# Designing a helical minibinder against RimM

This site on ribosome maturation factor RimM, from Ignavibacteriota, sets exposed aromatic rings beside acidic and polar side chains. A binder has to cover the nonpolar surfaces without depriving the neighbouring polar groups of water or hydrogen-bond partners.

Target sequence: MSLRYIGTILRTHGTDGSVFVSEAPPTLSLPPGATIHIGFSGQFAKPYKLASLRPAQRGVLMSFAGITTPESAAALREEGVFVEDALLRSGNSDEFTIGEILDCVVIEQSTGKHIGTITDVWIMPTNDVWVLTTPQGDIPLPVIDDVIKLVDIPHKSIEIELIAGLLELAQGGKDVPDEN

Starting binder, 75 residues in three helices: SERLERAVFRARSAMRSQGYSPRTIQSRIELALVLAEWAVERGIDPEDVPLPPDFSSAEREFFRAAVDEYLAALQ

Computed backbone of the complex, before any changes:
């Protein structure tokens, strides 16, 4: 089980025990009653059952079973929020699980050539990034229509168009995480 | 433990007052935990661990509290 940080509880919201989770993707979608891990790290986090999830500016609003007042919610302030990778989705409309995207082979659309394999997914507020690993290095693919042309989950393949600048990133920048 | 909880609270406070974003605070907490666990696994004196030079005293105390937590877990 791999836990992934998705944001930090900055403040309580309203009077029903809701909290604002900063920097979480506003499009975040989780099953009803999903287990949310809250703490200063995934290793030391405690589990909570998700009661509600709504989008907000630059994050989401969450509430949890048994935490129904601002006083009880205040204890969660400044804690990190972690979820299992299996519950997370990626893509322009959150149509894929992380597991469906990982290990997909990547083919350059115009040539049909195999470029490499997706080895990581970065869930980000604006655009997700699918990390393409090649023998020459890693290429952080922005998940936008200009780059990602076809996703074929049954065949575990993704067709891309290498736009200007992407190859230069692979050759010059192996570590291209978001600068936060 | 109570020491670890207080130490992380103080470390977060210090980082927040320095203007660090929530994501940066999370990354620095994770780094301290990785280094603490590594030191315990290798039997390295915490005072000899090369912590980043820009760690505040609060971040260093969190690291030391984490070392104690990992040592206790070995029993």
């Amino acid at each position: 089980m791999s836990l992934r940080y998705i944001g930090t509880i900055l403040r309580t919201h309203g009077t029903d025990g809701s909290v604002f989770v900063s920097e979480a993707p506003p499009t975040l979608s989780l099953p009803p009653g999903a287990t949310i891990h809250i703490g200063f790290s995934g290793q030391f986090a405690k589990p909570y059952k998700l009661a509600s999830l709504r989008p907000a500016q630059r994050g989401v609003l969450m509430s949890f079973a048994g935490i129904t007042t601002p006083e009880s919610a205040a204890a969660l302030r400044e804690e990190g929020v972690f979820v299992e990778d299996a519950l997370l989705r990626s893509g322009n409309s959150d149509e894929f699980t992380i597991g469906e995207i990982l290990d997909c082979v990547v083919i350059e659309q115009s040539t049909g050539k195999h470029i490499g394999t997706i080895t990581d997914v970065w869930i980000m507020p604006t655009n997700d990034v699918w990390v393409l690993t090649t023998p020459q290095g890693d290429i952080p693919l922005p998940v936008i229509d200009d780059v990602i042309k076809l996703v074929d989950i049954p065949h575990k393949s993704i067709e891309i168009e290498l736009i200007a600048g992407l190859l230069e990133l692979a050759q010059g920048g192996k570590d291209v995480p978001d600068e936060n | 433990s109570e020491r670890l909880e207080r130490a992380v609270f103080r470390a977060r406070s210090a980082m927040r007052s320095q203007g660090y974003s929530p994501r940066t605070i999370q990354s620095r907490i994770e780094l301290a935990l990785v280094l603490a666990e590594w030191a315990v696994e290798r039997g390295i004196d915490p005072e000899d661990v090369p912590l980043p030079p820009d760690f505040s005293s609060a971040e260093r105390e969190f690291f030391r509290a984490a070392v104690d937590e990992y040592l206790a877990a070995l029993q």

Every structure and every effect on binding described here is computed, not measured.

In the starting model, binder residues Leu4, Val8, Arg12, Ile29, Leu33 and Phe62 surround RimM Phe40, while Leu4, Leu33, Glu69 and Tyr70 meet RimM Phe44. The binder's Arg12 and Arg16 form salt bridges with target Glu79 and Glu78, respectively. Each mutant is made from the running best, initially this design, and compared with it. Substitutions always refer to the binder.

## Around RimM Phe40, Phe44 and Glu78

The mutant with R16E, P22E and L33R is expected to reduce affinity. R16E turns the partner of target Glu78 into a like charge, and L33R puts a charge where leucine lay against target Phe40 and Phe44. P22E replaces a proline resting on target Thr8. No reliable pose emerges, so repulsion and lost nonpolar contact are only inferred causes.

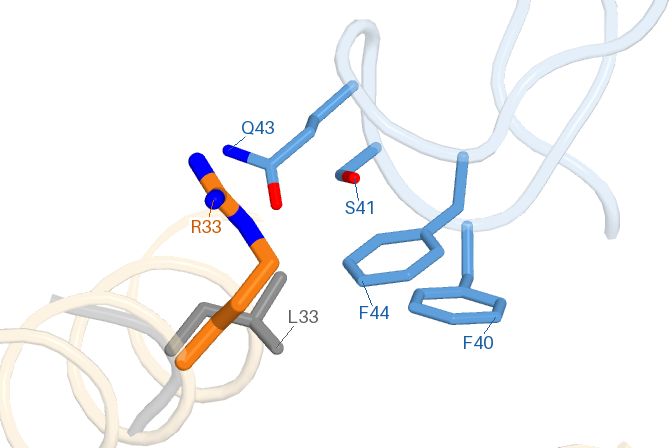
L33R beside RimM Phe40 and Phe44, with the old side chain gray, the new one orange and target residues blue. In every panel, a dashed line is a polar contact in that particular model; only those that persist from model to model count as bonds in the text.

Pairing L4W with Y70I is also expected to reduce affinity. Binder Leu4 touches both target phenylalanines, and Tyr70 lies against target Gln43 and Phe44, hydrogen bonding to the glutamine. Tryptophan may be too bulky for the first spot and isoleucine too short for the second, although the model cannot place either with confidence.

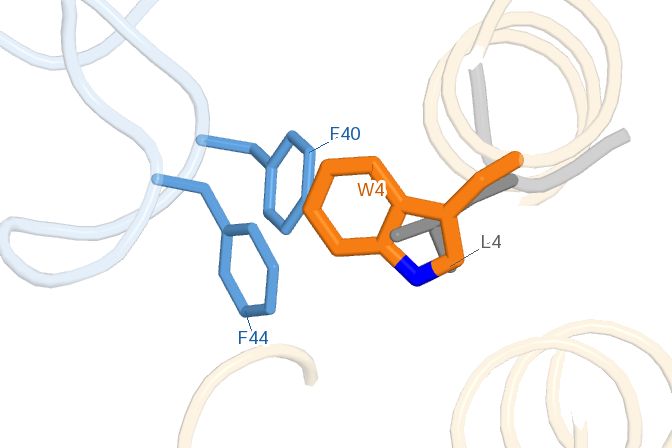
L4W with RimM Phe40 and Phe44.

Together, R12K, I29Y, L33Y and Y70N are expected to reduce affinity greatly. Lysine keeps the charge of binder Arg12 but lacks its branched guanidinium, which suits bonding to both target Glu79 and the Glu78 backbone. The tyrosines replace smaller side chains on target Phe40 and may crowd it, while Y70N takes a ring away from target Phe44. The new contacts remain uncertain.

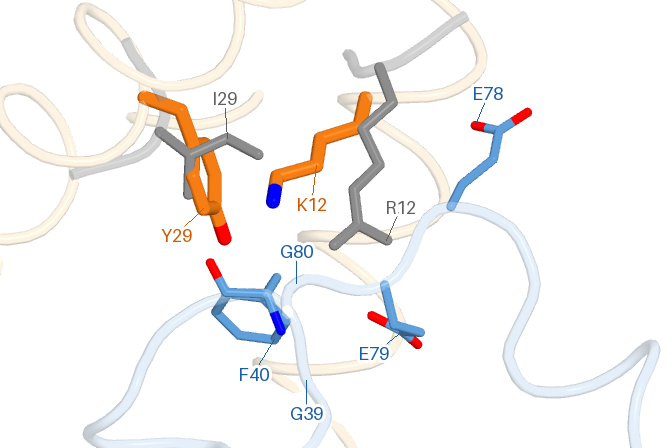
R12K and I29Y near RimM Phe40, Glu78 and Glu79.

A large reduction in affinity is expected from P22D, R23E and Y70F. Binder Pro22 rests on target Thr8, and Arg23 grazes target Tyr5, Glu23 and Asp178, so the new carboxylates could be repelled by nearby acids. Y70F removes the hydroxyl available to target Gln43. Without a dependable pose, these effects cannot be told apart.

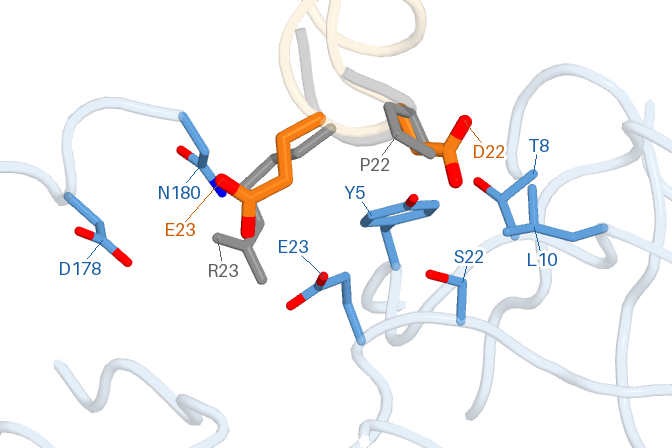
P22D and R23E near RimM Tyr5, Thr8, Glu23 and Asp178.

## Helix 2, its neighbours and RimM's aromatic face

Combining E5W, R23T, T24S and Q26L is expected to reduce affinity. Of the binder residues replaced, only Gln26 is firmly engaged, lying against target Tyr5 and Phe82 and hydrogen bonding to the Phe40 backbone. A leucine side chain cannot make such a bond, but the mutant's placement is uncertain, and the cause may lie elsewhere.

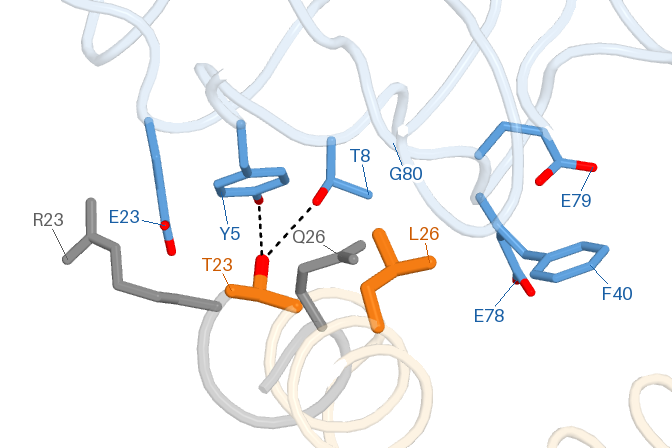
Q26L and R23T with RimM Tyr5, Glu23 and Phe40.

With E30P, L33I and E69V, expected affinity drops sharply. Binder Glu30 only brushes target Phe82, but a proline there lacks a backbone NH and may distort helix 2. The other substitutions put β-branched residues, which are less suited to helices, at positions that contact target Phe44. The model gives no clear binding arrangement.

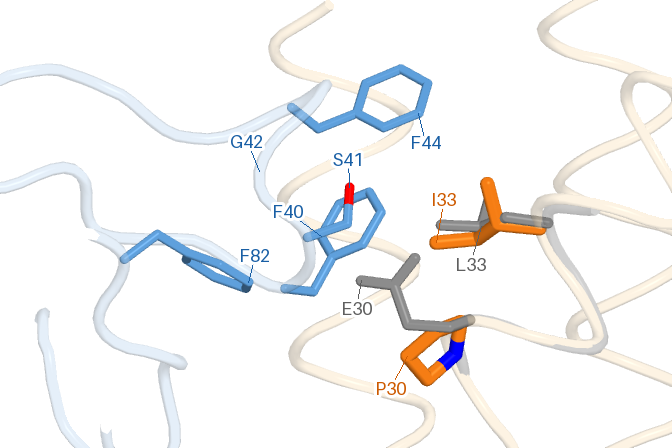
L33I and E30P beside RimM Phe40, Phe44 and Phe82.

L4I with Q26Y is expected to leave affinity about unchanged. Binder Ile4 keeps leucine's contacts with target Phe40 and Phe44. Binder Tyr26 still meets target Tyr5 and Phe82 but gives up the backbone hydrogen bond, and binder Arg12 loses its packing against target Phe40 and Glu79. That hydrogen bond thus seems dispensable here, perhaps because the ring compensates. The starting design remains the running best.

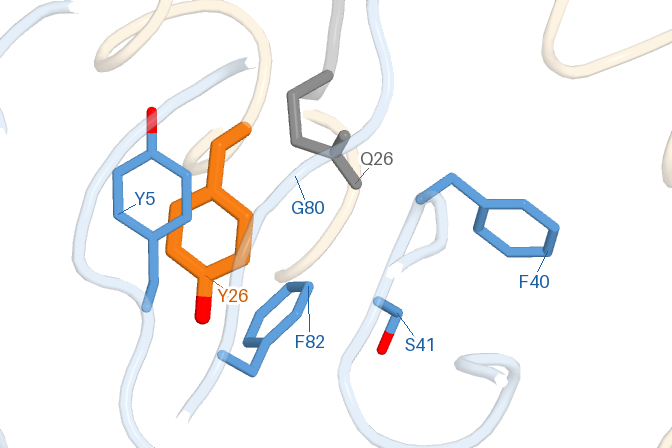
Q26Y with RimM Tyr5, Phe40 and Phe82.

The mutant carrying V34A and Y70F is expected to enhance affinity, and it becomes the running best. Binder Phe70 stays against target Gln43 and Phe44 without tyrosine's hydrogen bond, suggesting that the ring is enough. Position 34 has no stable target contact before or after, though alanine generally favors a helix more than valine does. The contacts do not explain the gain, and neither substitution can be credited alone.

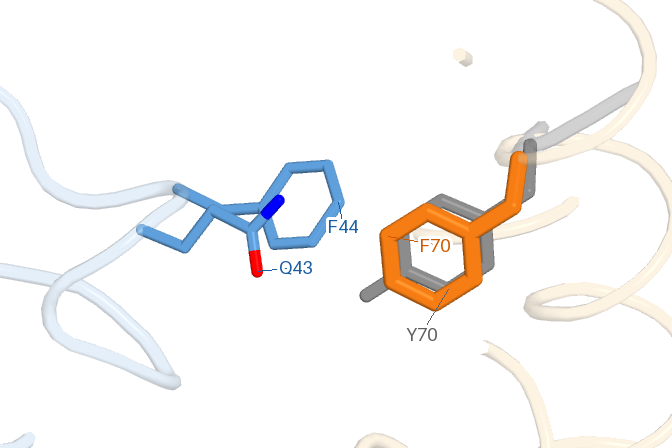
Y70F beside RimM Gln43 and Phe44.

## Along helix 2, from RimM Glu23 to Phe44

R23S, E30K and L33F are expected to reduce affinity substantially. In the running best, binder Arg23 forms a salt bridge with target Glu23, which serine cannot maintain. E30K reverses a charge at the edge of target Tyr5 and Phe82, and L33F adds bulk against Phe40. Lost ion pairing and crowding are plausible, but there is no trustworthy pose to confirm them.

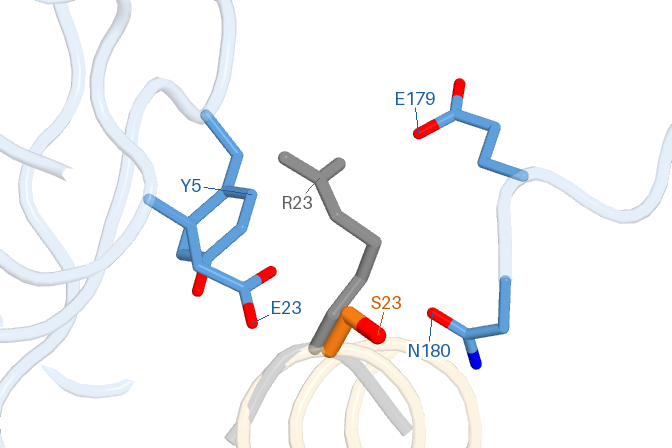
R23S near RimM Tyr5 and Glu23.

Expected affinity is also much reduced by R16Q, P22M, L33Y and E37F. R16Q removes the charge paired with target Glu78, and P22M puts a flexible chain where proline met target Thr8 and Leu10. L33Y again brings a ring to target Phe40, while E37F alters a marginal contact with target Gln43. How the new side chains sit is unresolved.

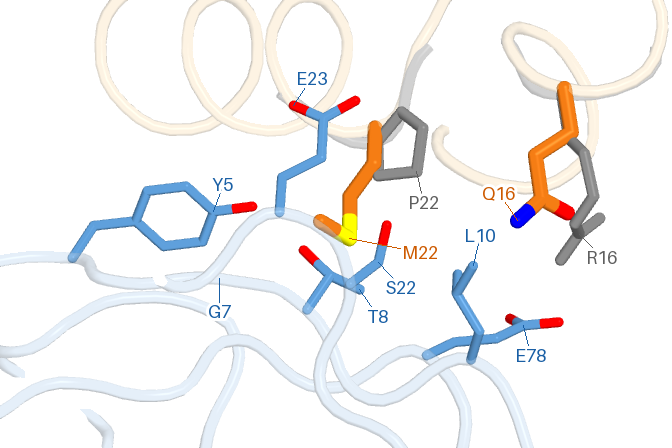
P22M and R16Q with RimM Thr8, Leu10 and Glu78.

For E30L, L33F and F70V, the expectation is a steep reduction in affinity. Valine probably cannot match the reach of binder Phe70 toward target Gln43 and Phe44, and L33F may crowd target Phe40. E30L removes a charge near target Tyr5 and Phe82. These readings rest on the old contacts, since the mutant has no convincing pose.

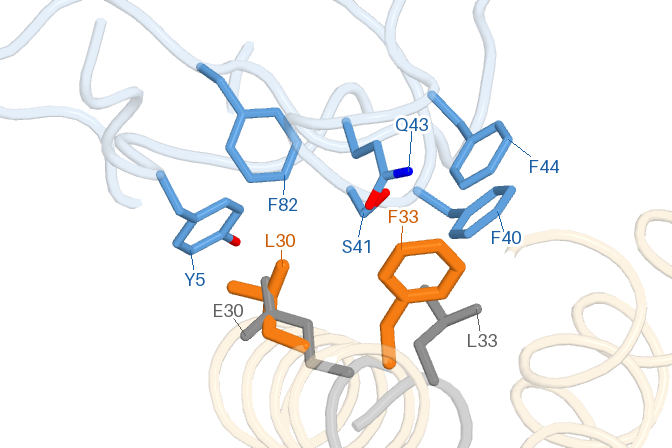
L33F and E30L near RimM Tyr5, Phe40, Phe44 and Phe82.

The combination of E5R, P22E, R23F and F55W is expected to enhance affinity greatly, and all four pass into the running best. Where binder Glu5 had no lasting contact, Arg5 lies against target Phe40 and forms a salt bridge with Glu79. Binder Phe23 trades arginine's salt bridge for packing against target Tyr5, Thr126 and Asn127. Binder Glu22 keeps proline's contacts with target Thr8 and Leu10. Its backbone, which now has an NH, hydrogen bonds to target Tyr5 and Glu23, and the backbone of binder Phe23 also bonds to that glutamate. Position 55 still makes no consistent contact.

The binder shifts as well. Its Gln26, Ser27 and Glu30 gain contacts with target Thr126, Asn127 and Ser41, respectively, while its Arg12, Leu33 and Glu69 lose packing against target Glu79, Phe40 and Phe44. P22E also appears in an earlier, unfavorable mutant, a reminder that each outcome belongs to the whole set.

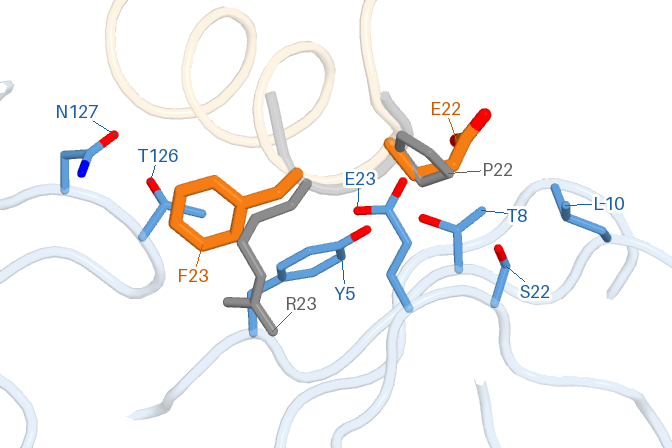
P22E and R23F with RimM Tyr5, Thr8, Glu23, Thr126 and Asn127.

## Around RimM Trp122 and Met124

Introducing L33F, A34R and L35F is expected to reduce affinity severely. In the shifted pose, binder Ala34 sits against target Trp122 and Met124, and binder Leu35 against target Trp122 and Pro140, while binder Leu33 only skims the Phe40 loop of RimM. A long, charged arginine and two rings may overfill these largely nonpolar contacts, though their positions cannot be modelled reliably.

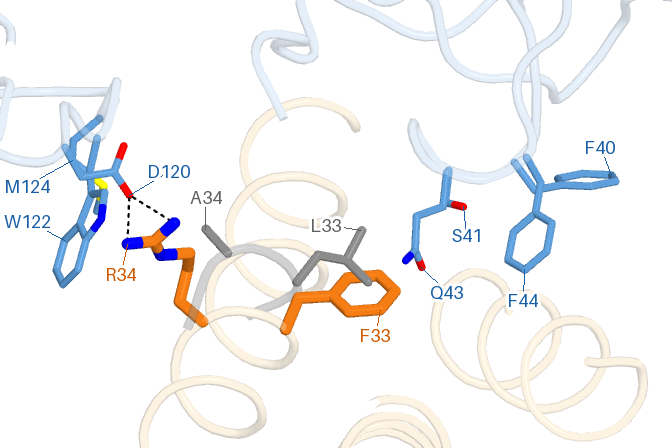
A34R and L33F near RimM Phe40, Phe44, Trp122 and Met124.

R5E, F23R and A34V, which restore three starting residues, are expected to reduce affinity greatly. R5E replaces the salt bridge to target Glu79 with a like charge, and F23R removes the ring lying against target Tyr5, Thr126 and Asn127. A34V adds bulk beside target Trp122 and Met124. Any of these could contribute, and no well-defined pose remains.

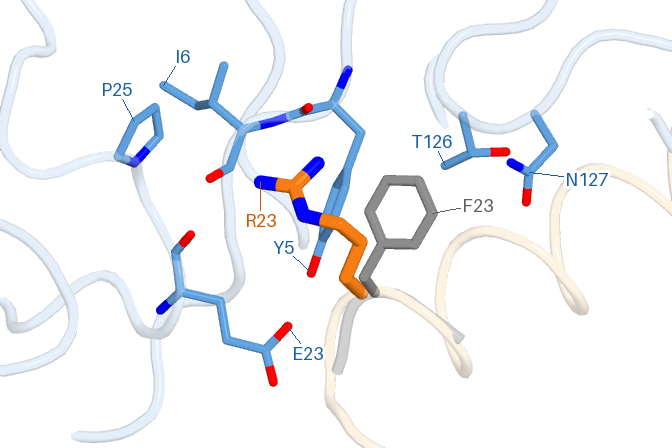
F23R beside RimM Tyr5, Glu23, Thr126 and Asn127.

## RimM Thr8, Glu78 and Glu79

An enhancement in affinity is expected from V8A, F9H and E22Q, and all three are kept. Binder Ala8 retains valine's contact with target Phe40. Whereas binder Phe9 hardly reached target Glu78, His9 rests against it and hydrogen bonds to Glu79, so a polar ring seems to suit this acidic patch. Binder Gln22 preserves the backbone hydrogen bonds and adds a bond to target Thr8, although it no longer packs against Leu10. Removing a negative charge beside target Glu23 may also help.

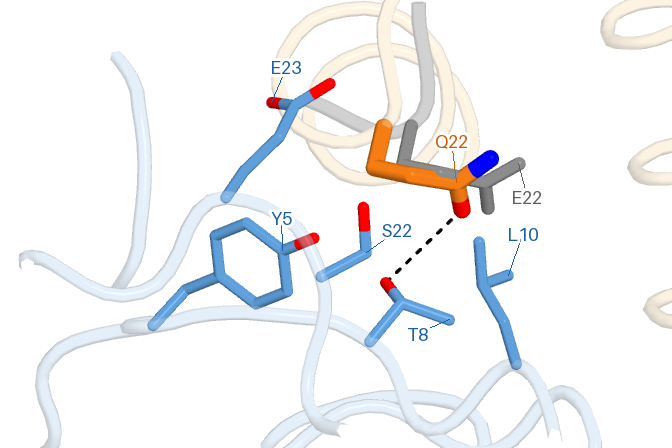
E22Q with RimM Tyr5, Thr8, Leu10 and Glu23.

## The whole interface

This last mutant is the best design overall and is expected to enhance affinity greatly over the start. It carries E5R, V8A, F9H, P22Q, R23F, V34A, F55W and Y70F.

Final sequence: SERLRRAAHRARSAMRSQGYSQFTIQSRIELALALAEWAVERGIDPEDVPLPPDWSSAEREFFRAAVDEFLAALQ

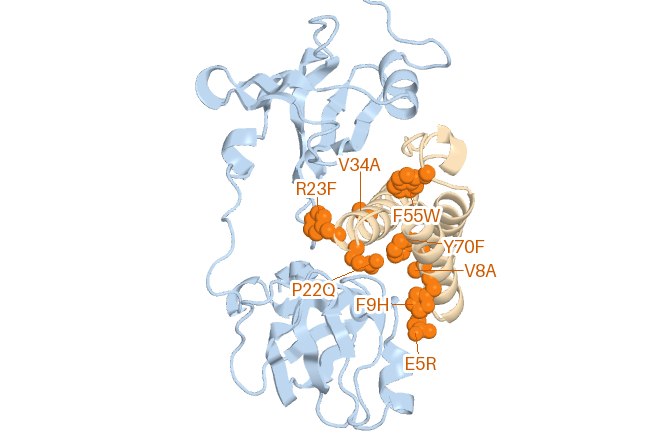
The final complex, with RimM pale blue, the binder pale orange and side chains that differ from the start as orange spheres.

The predictions favor nonpolar cover for RimM Phe40 and Phe44, supplied by binder Leu4, Ala8, Leu33 and Phe62, with a ring at position 70 against target Gln43. Beside this, they favor positive charges and hydrogen-bond donors facing target Glu78 and Glu79, here binder Arg5, His9, Arg12 and Arg16.

On helix 2, the preferred pattern is a neutral polar residue with a free backbone NH at 22, an aromatic ring at 23, glutamine or possibly tyrosine at 26, and a small side chain at 34. In the final model, binder Leu31, Leu35 and Trp38 extend the nonpolar contact across target Trp122, Pro140 and Pro142, and binder Arg42 pairs with target Asp138. The binder's Pro50 and Pro53 cover target Ile163, Leu166 and Leu169.

The predictions disfavor acids facing target Glu78 and Glu79, proline in the middle of helix 2, larger residues at 34 and nonaromatic residues at 70. Every mutant that replaces binder Leu33 also has lower expected affinity. Because no substitution is tested alone, these preferences are inferred from combinations.